Client: The target is peptide deformylase from Gammaproteobacteria, or possibly one domain of it, with this sequence: MKKAQILAFGEPSLHIPSAEVDFNDPDLSDEIEQLIVALKEFQYELGWGRAMAAPQIGINKRMIAIRINQKSQVLINPQITRTSSEKMVVWDDCMSMPNIAVEVERHCSIDIRYTDESGQQCSLTNTDRDFSELLQHEIDHLDGIVMTDRIISGGAVIQRDLVEKYEGQRGASKTT

My 64-residue minibinder starts as: GLSPGERAYVLEINYYKDKIKESKSKKKIKKYKRNLRYVKKAFAFHLERKAKGEIDDKPGKESQ

Computed backbone of the complex, before any changes:
């Protein structure tokens, strides 16, 4: 298995919409494994981060990996089906721009539909704030949207490792 | 002063410049140089989109 390289902002893969996954694609199983392994490796290398979209490693297909508490899952062809009217300002960060965090606006809750690794159709409803922001960030990657495209007017930009220090002053959020 | 997006890209460009200076690994230096090249392109694209009104990247009001 080849060691994946995480792409920085500016790499074309991060700025184009990704294609829907074709479950008959013979490469799919290897690409899913590549994404899961890349997320685990970069999580270990950086010491932070909970998710990665396939375009971040040059796979322009609509899938994201999430790794929380040493458990990995992949969401394939995820689609937001509802967004809450309530929104929040959060500190956003990204493995593809690792030095900084930026203030963005996210829906407090979303519903999504997706296919899992086994091909089963799944849904998540009424996601909490933390998971809602994570999913919105990763689904944006699938549309070629990066966090610097979403900085609020007058939004702060700080070094990422300072986020924990500042969260109590602006409102709580979790990094992704 | 710089808008938030401009500040973000300047900070990230400087981050990769520092990583290149600090690293002893030829493999990592090559990766950081590639990343620096692309982040500079991303910055140029950001400025172009801002000038065209395609993104909302405005400085905040001055504090009172």
């Amino acid at each position: 298995m080849k060691k994946a390289q995480i792409l920085a902002f500016g790499e074309p893969s991060l700025h184009i919409p990704s294609a829907e996954v074709d479950f008959n694609d013979p490469d799919l199983s290897d690409e899913i494994e590549q994404l899961i392994v890349a997320l685990k490796e970069f999580q270990y290398e950086l010491g932070w981060g909970r998710a990665m979209a396939a375009p971040q490693i040059g796979i322009n297909k609509r899938m994201i990996a999430i790794r929380i508490n040493q458990k990995s899952q992949v969401l394939i062809n995820p689609q937001i089906t509802r967004t809450s009217s309530e929104k929040m300002v959060v500190w956003d960060d990204c493995m593809s721009m690792p030095n900084i965090a930026v203030e963005v606006e996210r829906h407090c809750s979303i519903d999504i539909r997706y296919t899992d690794e086994s091909g089963q159709q799944c849904s998540l409803t009424n996601t909490d704030r933390d998971f809602s922001e994570l999913l919105q960030h990763e689904i944006d990657h699938l549309d070629g949207i990066v966090m610097t495209d979403r900085i609020i007017s007058g939004g702060a930009v700080i070094q990422r490792d300072l986020v924990e220090k500042y969260e109590g002053q602006r409102g709580a959020s979790k990094t992704t | 002063g710089l808008s938030p997006g401009e500040r973000a890209y300047v900070l990230e460009i400087n981050y990769y410049k520092d990583k290149i200076k600090e690293s002893k690994s030829k493999k990592k230096i090559k990766k950081y140089k590639r990343n620096l090249r692309y982040v500079k392109k991303a910055f140029a694209f950001h400025l172009e989109r801002k000038a065209k009104g395609e993104i909302d990247d405005k400085p905040g009001k001055e504090s009172q």

How does it sit?

Consultant: All structures and outcomes here are computed predictions, with no experimental measurements behind them. The binder's first helix lies against target loops around Met97 to Ile100 and Ile151 to Gly155, and its Tyr9 contacts target Phe9, Met97 and Thr148. Its second helix runs along target Ala8 to Glu11, and its tail makes a backbone hydrogen bond to target Gly154.

Client: Binder Pro4 rests against target Ile151, Gly154 and Gly155. Does Pro4Tyr improve binding, or is it a liability?

Consultant: It is predicted to be a major liability. The pose shifts, the tyrosine meets target Ile158 instead, and binder Lys58 loses its backbone hydrogen bond to target Gly154. A compact proline probably nestles against that glycine-containing loop better than a large aromatic ring.

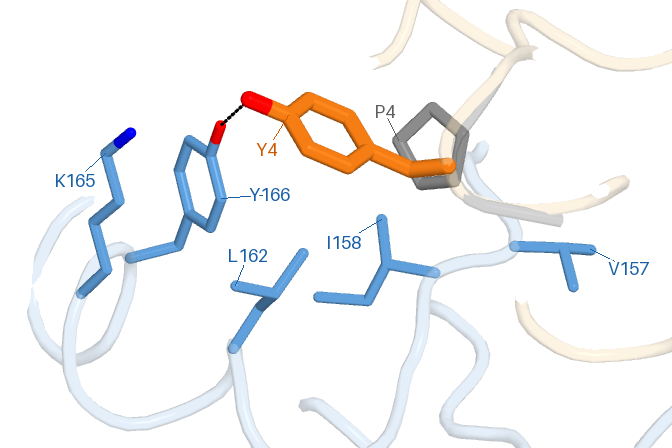
Pro4Tyr near target Val157, Ile158 and Leu162, with the old binder laid onto the new pose, the old side chain gray, the new one orange and target residues blue. The close-ups each come from a single predicted structure, whose polar contacts are dashed; only those that persist from model to model count as bonds in the text.

Client: Binder Ala8 touches target Val157. Does Ala8Val weaken the interaction?

Consultant: Yes, sharply, in the prediction. No reliable binding arrangement emerges. The surroundings are largely hydrophobic, but there may be too little room for valine's branched side chain.

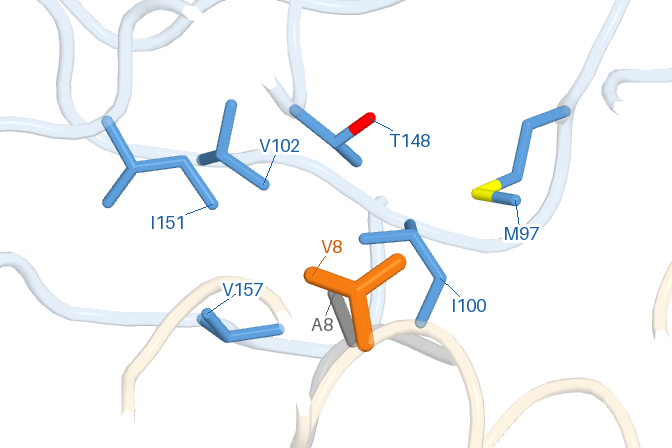
Ala8Val among target Met97, Ile100, Val102, Thr148, Ile151 and Val157.

Client: Binder Arg34 forms a salt bridge with target Glu11. If the binder carried Arg34Val, would binding get stronger?

Consultant: No, it is expected to weaken instead. Valine keeps no consistent contact with the target. Short and uncharged, it cannot pair with the glutamate, which likely explains the loss.

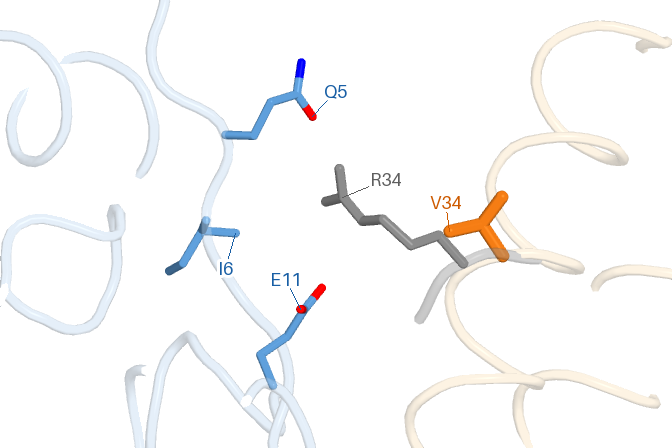
Arg34Val with target Gln5, Ile6 and Glu11.

Client: Binder Tyr38 lies against target Gly10 and Glu11. Does Tyr38Asn make the binder less effective?

Consultant: Yes, far less effective, as modelled. Asparagine touches target Glu11 and hydrogen-bonds to it, but the Gly10 contact disappears. The new bond apparently cannot replace a broad ring covering this loop.

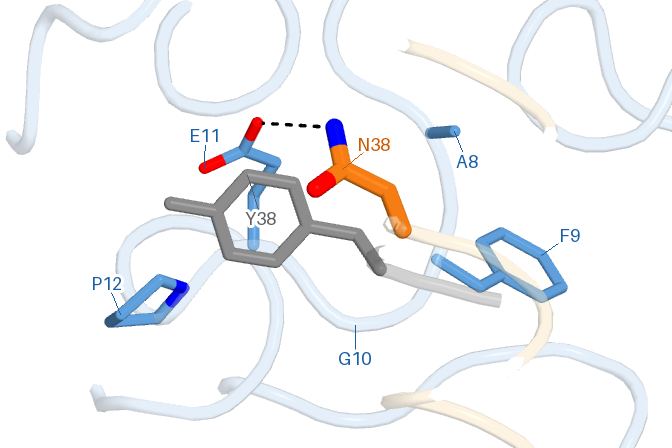
Tyr38Asn beside the target stretch from Ala8 to Pro12.

Client: Binder Tyr16 only grazes target Ser96 and Pro98. Is Tyr16Thr a help or a liability?

Consultant: Neither; it is predicted to be about neutral. Threonine brushes target Asn99, while binder Leu11 gains contact with target Val157 and binder Tyr15 with target Ile100 and Gln159. Position 16 seems peripheral, and the added contacts bring no clear benefit. The starting sequence remains the best design so far.

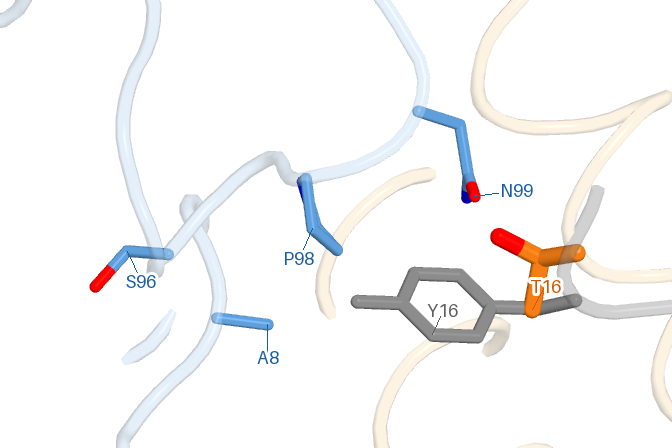
Tyr16Thr with target Ala8, Ser96, Pro98 and Asn99.

Client: Binder Leu11 contacts target Ile100, and binder Arg34 pairs with target Glu11. Does Leu11Glu/Arg34Trp weaken the interaction?

Consultant: Yes, the computed interaction is much weaker, and the binder's placement becomes uncertain. Putting a charge beside a hydrophobic isoleucine and removing a salt bridge could both hurt, but this trial cannot separate them.

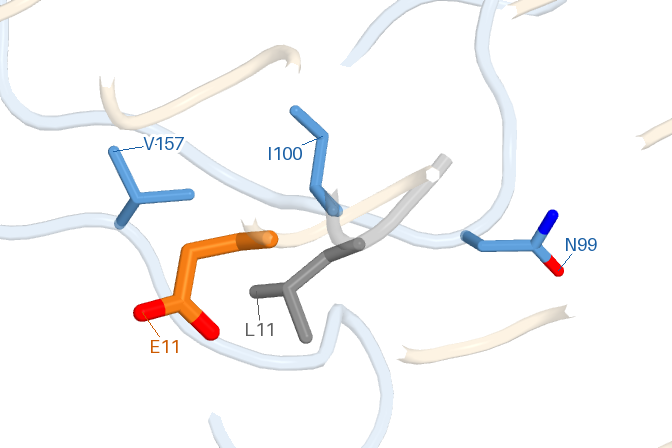
Leu11Glu with target Asn99, Ile100 and Val157.

Client: Binder Gly5 lightly touches target Ile151. Would binding get stronger with Gly5Ile?

Consultant: No, it is predicted to weaken greatly. Isoleucine reaches target Thr148, and the pose moves. Binder Leu11 gains target Val157 and Ile158, and binder Gly60 makes a backbone hydrogen bond to target Ile151. However, binder Pro4 leaves target Gly154 and Gly155, and binder Tyr9 loses its hydrogen bond to target Thr148. Glycine's lack of a side chain probably lets the helix sit close.

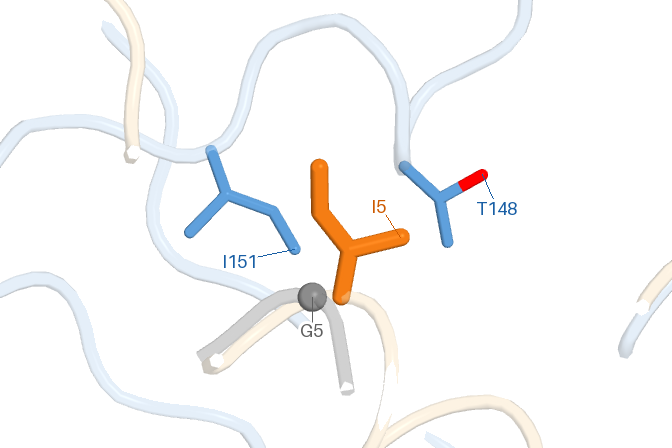
Gly5Ile beside target Thr148 and Ile151.

Client: Binder Ala42 sits against target Phe9, and binder Gly60 skims target Gly154. Does Ala42Leu/Gly60Thr leave the binder less effective?

Consultant: Yes, much less, according to the prediction, which gives no dependable pose. Leucine might crowd the phenylalanine, or threonine might restrict the tail's backbone. Neither mutation can be singled out.

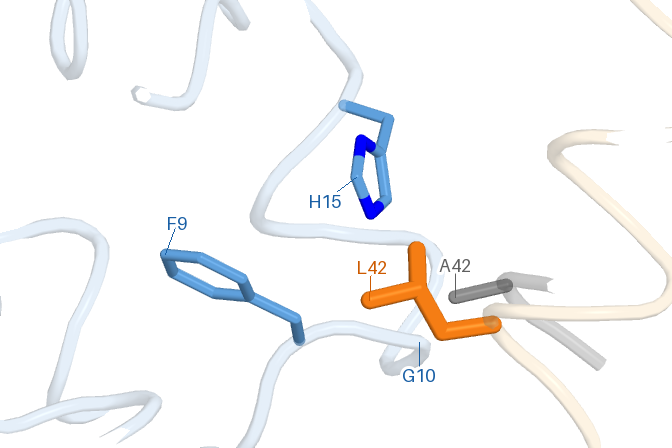
Ala42Leu with target Phe9, Gly10 and His15.

Client: Binder Glu12 contacts target Met97 and Asn99 and hydrogen-bonds to the Asn99 backbone. Does Glu12Arg improve binding or harm it?

Consultant: The predicted harm is large, and no convincing complex forms. Glutamate can accept a hydrogen bond from a backbone NH. Arginine is longer, positive and a donor, so it probably cannot fill that role.

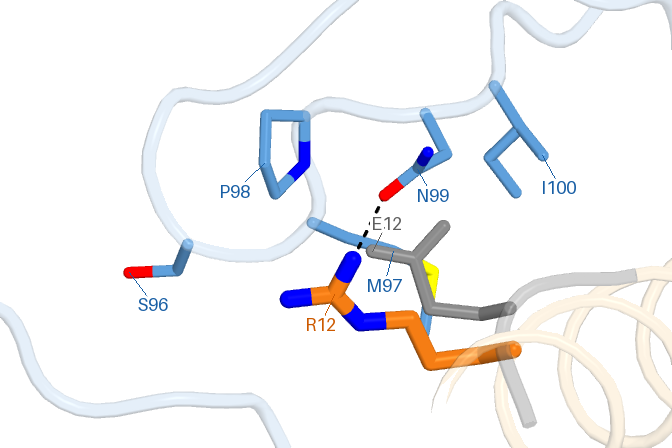
Glu12Arg beside the target loop from Ser96 to Ile100.

Client: Back at binder Ala8, against target Val157, does Ala8Leu weaken the interaction?

Consultant: Yes, severely, as computed, and the pose is again unreliable. Valine and leucine both suit a greasy site chemically, so their shared result suggests that size is the limit.

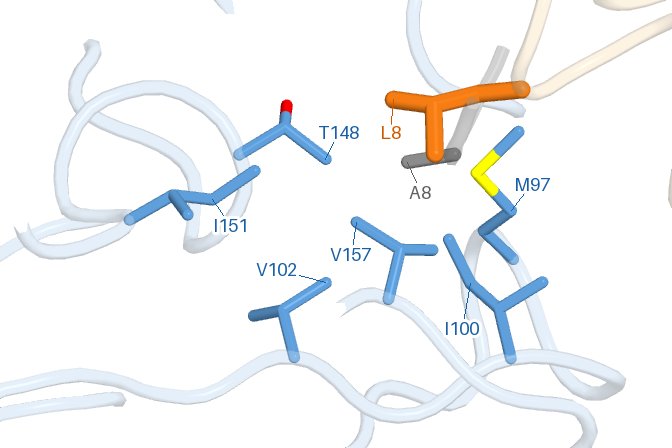
Ala8Leu among target Met97, Ile100, Val102, Thr148, Ile151 and Val157.

Client: Binder Ala8 meets target Val157, and binder Glu12 holds target Met97 and Asn99. Would Ala8Arg/Glu12Tyr make binding stronger?

Consultant: No, it is expected to be far weaker, with no trustworthy placement. Crowding at position 8 and loss of the carboxylate at position 12 both fit earlier trials, though their shares are unknown.

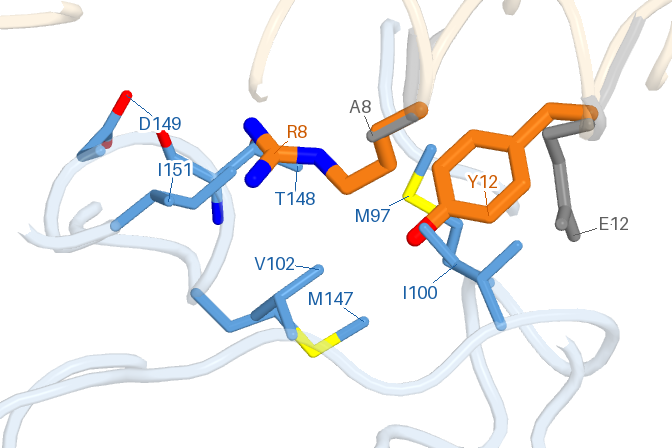
Ala8Arg/Glu12Tyr laid onto the earlier design's pose, with target Met97, Ile100, Val102, Thr148 and Ile151.

Client: Binder Arg7 brushes target Gly155 and Val157, while binder Glu12 bonds to the target Asn99 backbone. Does Arg7His/Glu12Leu make the binder less effective?

Consultant: Yes, the modelled binder is far less effective. Histidine only grazes target Val157. Leucine keeps target Met97 but loses Asn99, and its side chain cannot hydrogen-bond. That is a plausible cause, although the histidine may contribute.

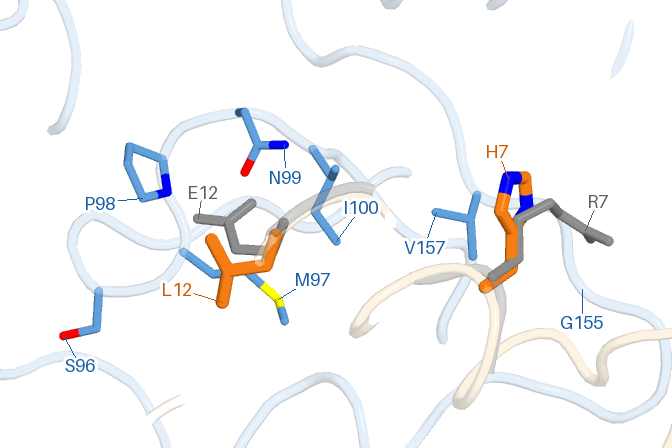
Arg7His/Glu12Leu with target Ser96 to Ile100, Gly155 and Val157.

Client: Binder Leu47, in the second helix, has no consistent target contact. Does Leu47Lys improve binding, or is it a liability?

Consultant: It improves predicted binding and is carried forward in the best design so far. Lysine makes no lasting target contact either, so the contacts do not explain the gain. A charged residue may simply suit this part of the binder better.

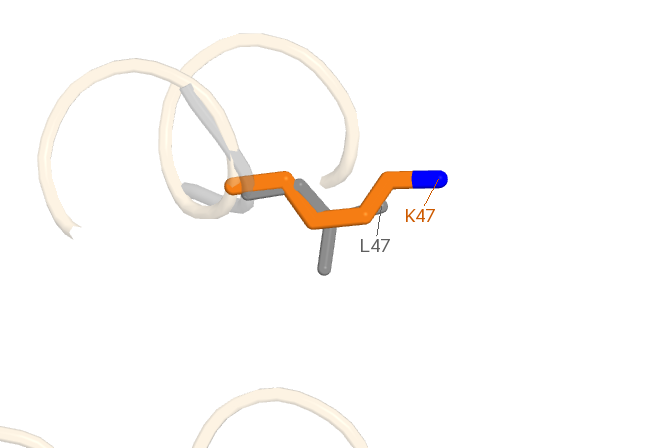
Leu47Lys, with no target residue close enough to be drawn.

Client: On that design, binder Gly5 still just touches target Ile151. Does Gly5Asp weaken the interaction?

Consultant: Yes, greatly, in the prediction, and no credible pose is found. Both a hydrophobic and a charged replacement fare badly here, which points to a shortage of space.

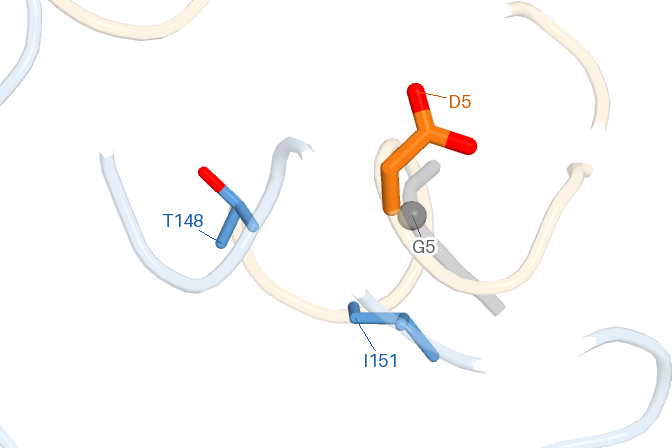
Gly5Asp beside target Thr148 and Ile151.

Client: Neither Phe45 in the binder's second helix nor Asp56 in its tail keeps a regular target contact. With Phe45Tyr/Asp56Asn, would binding get stronger?

Consultant: Yes, it is predicted to get stronger, and both mutations join Leu47Lys in the best design so far. Tyrosine now lies against target His15, and asparagine lightly touches target Ile151. The ring contact may extend the interface, and removing a negative charge near target Asp149 might help, but neither mutation is tested alone.

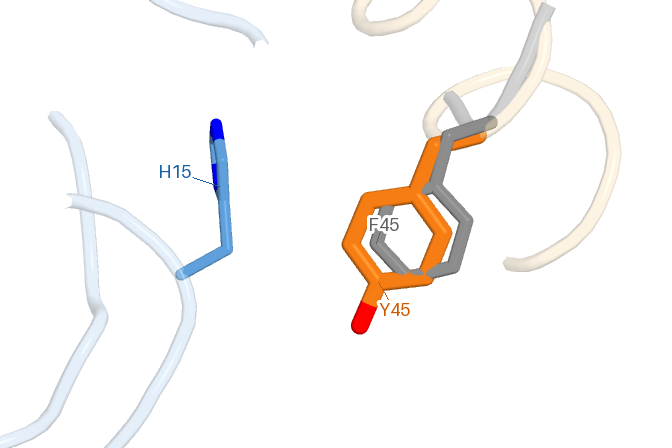
Phe45Tyr beside target His15.

Client: Binder Glu12 contacts target Met97 and the Asn99 backbone, and binder Pro59 skims target Gly154. Does Glu12Asp/Pro59Ala make the binder less effective?

Consultant: Yes, far less, by the prediction. Aspartate touches target Met97 and Ile100 and hydrogen-bonds to Asn99, though no longer to its backbone, while alanine has no stable contact. Binder Arg7 gains a hydrogen bond to the target Gly155 backbone, and binder Leu11 reaches target Val157 and Ile158. But binder Pro4 loses target Gly154 and Gly155, and the binder's Arg34 salt bridge breaks. Glutamate's length may matter as well as its charge, though losing the stiff proline could also be responsible.

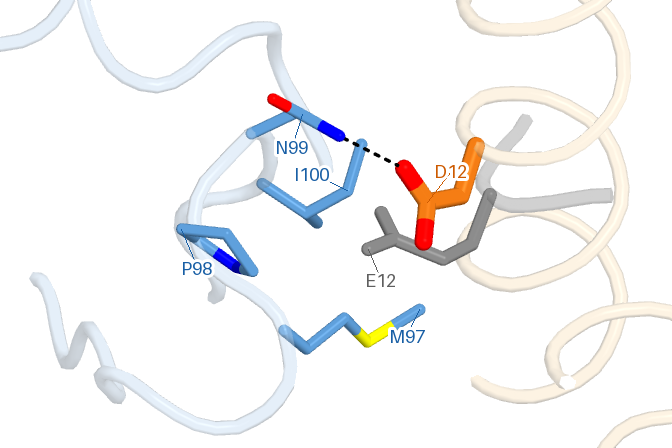
Glu12Asp with target Met97, Pro98, Asn99 and Ile100.

Client: Which design comes out best overall?

Consultant: The one carrying Phe45Tyr/Leu47Lys/Asp56Asn, which has a confidently modelled interface and is predicted to bind better than the start: GLSPGERAYVLEINYYKDKIKESKSKKKIKKYKRNLRYVKKAFAYHKERKAKGEINDKPGKESQ

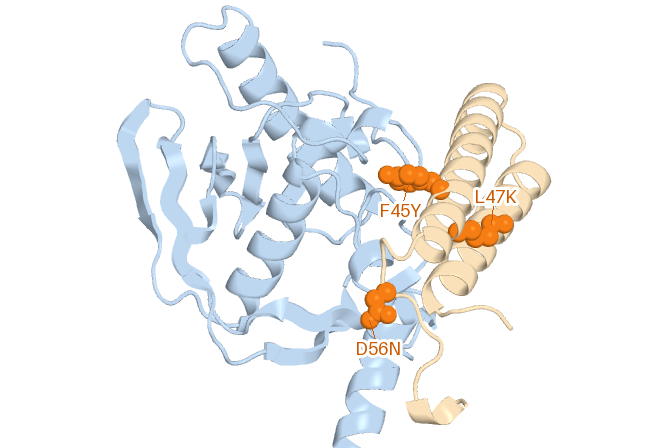
The whole final complex, with the target pale blue, the binder pale orange and the side chains that differ from the start as orange spheres.

Client: So what does this target want from a binder?

Consultant: The predictions favor a close-fitting first helix: compact Pro4 against target Ile151, Gly154 and Gly155, glycine at position 5, and alanine at position 8 against target Val157. They favor glutamate at binder position 12 for the target Asn99 backbone, since every variant replacing it fares much worse, although only arginine is tried alone. On the second helix, they favor positively charged Arg34 opposite target Glu11 and aromatic Tyr38 over target Gly10 and Glu11.

Hydrophobic Leu11 and small Ala42 in the binder look worth keeping, on evidence from paired mutations only. Binder Tyr9 at target Phe9, Met97 and Thr148, and the salt bridge from binder Arg49 to target Asp149, persist but are never varied. The predicted gains come from the binder's edge and beyond, with Lys47 and the pairing of Tyr45 with Asn56. The predictions argue against adding bulk at binder positions 4, 5 and 8, or giving up its established polar and aromatic contacts, even when new contacts appear in exchange.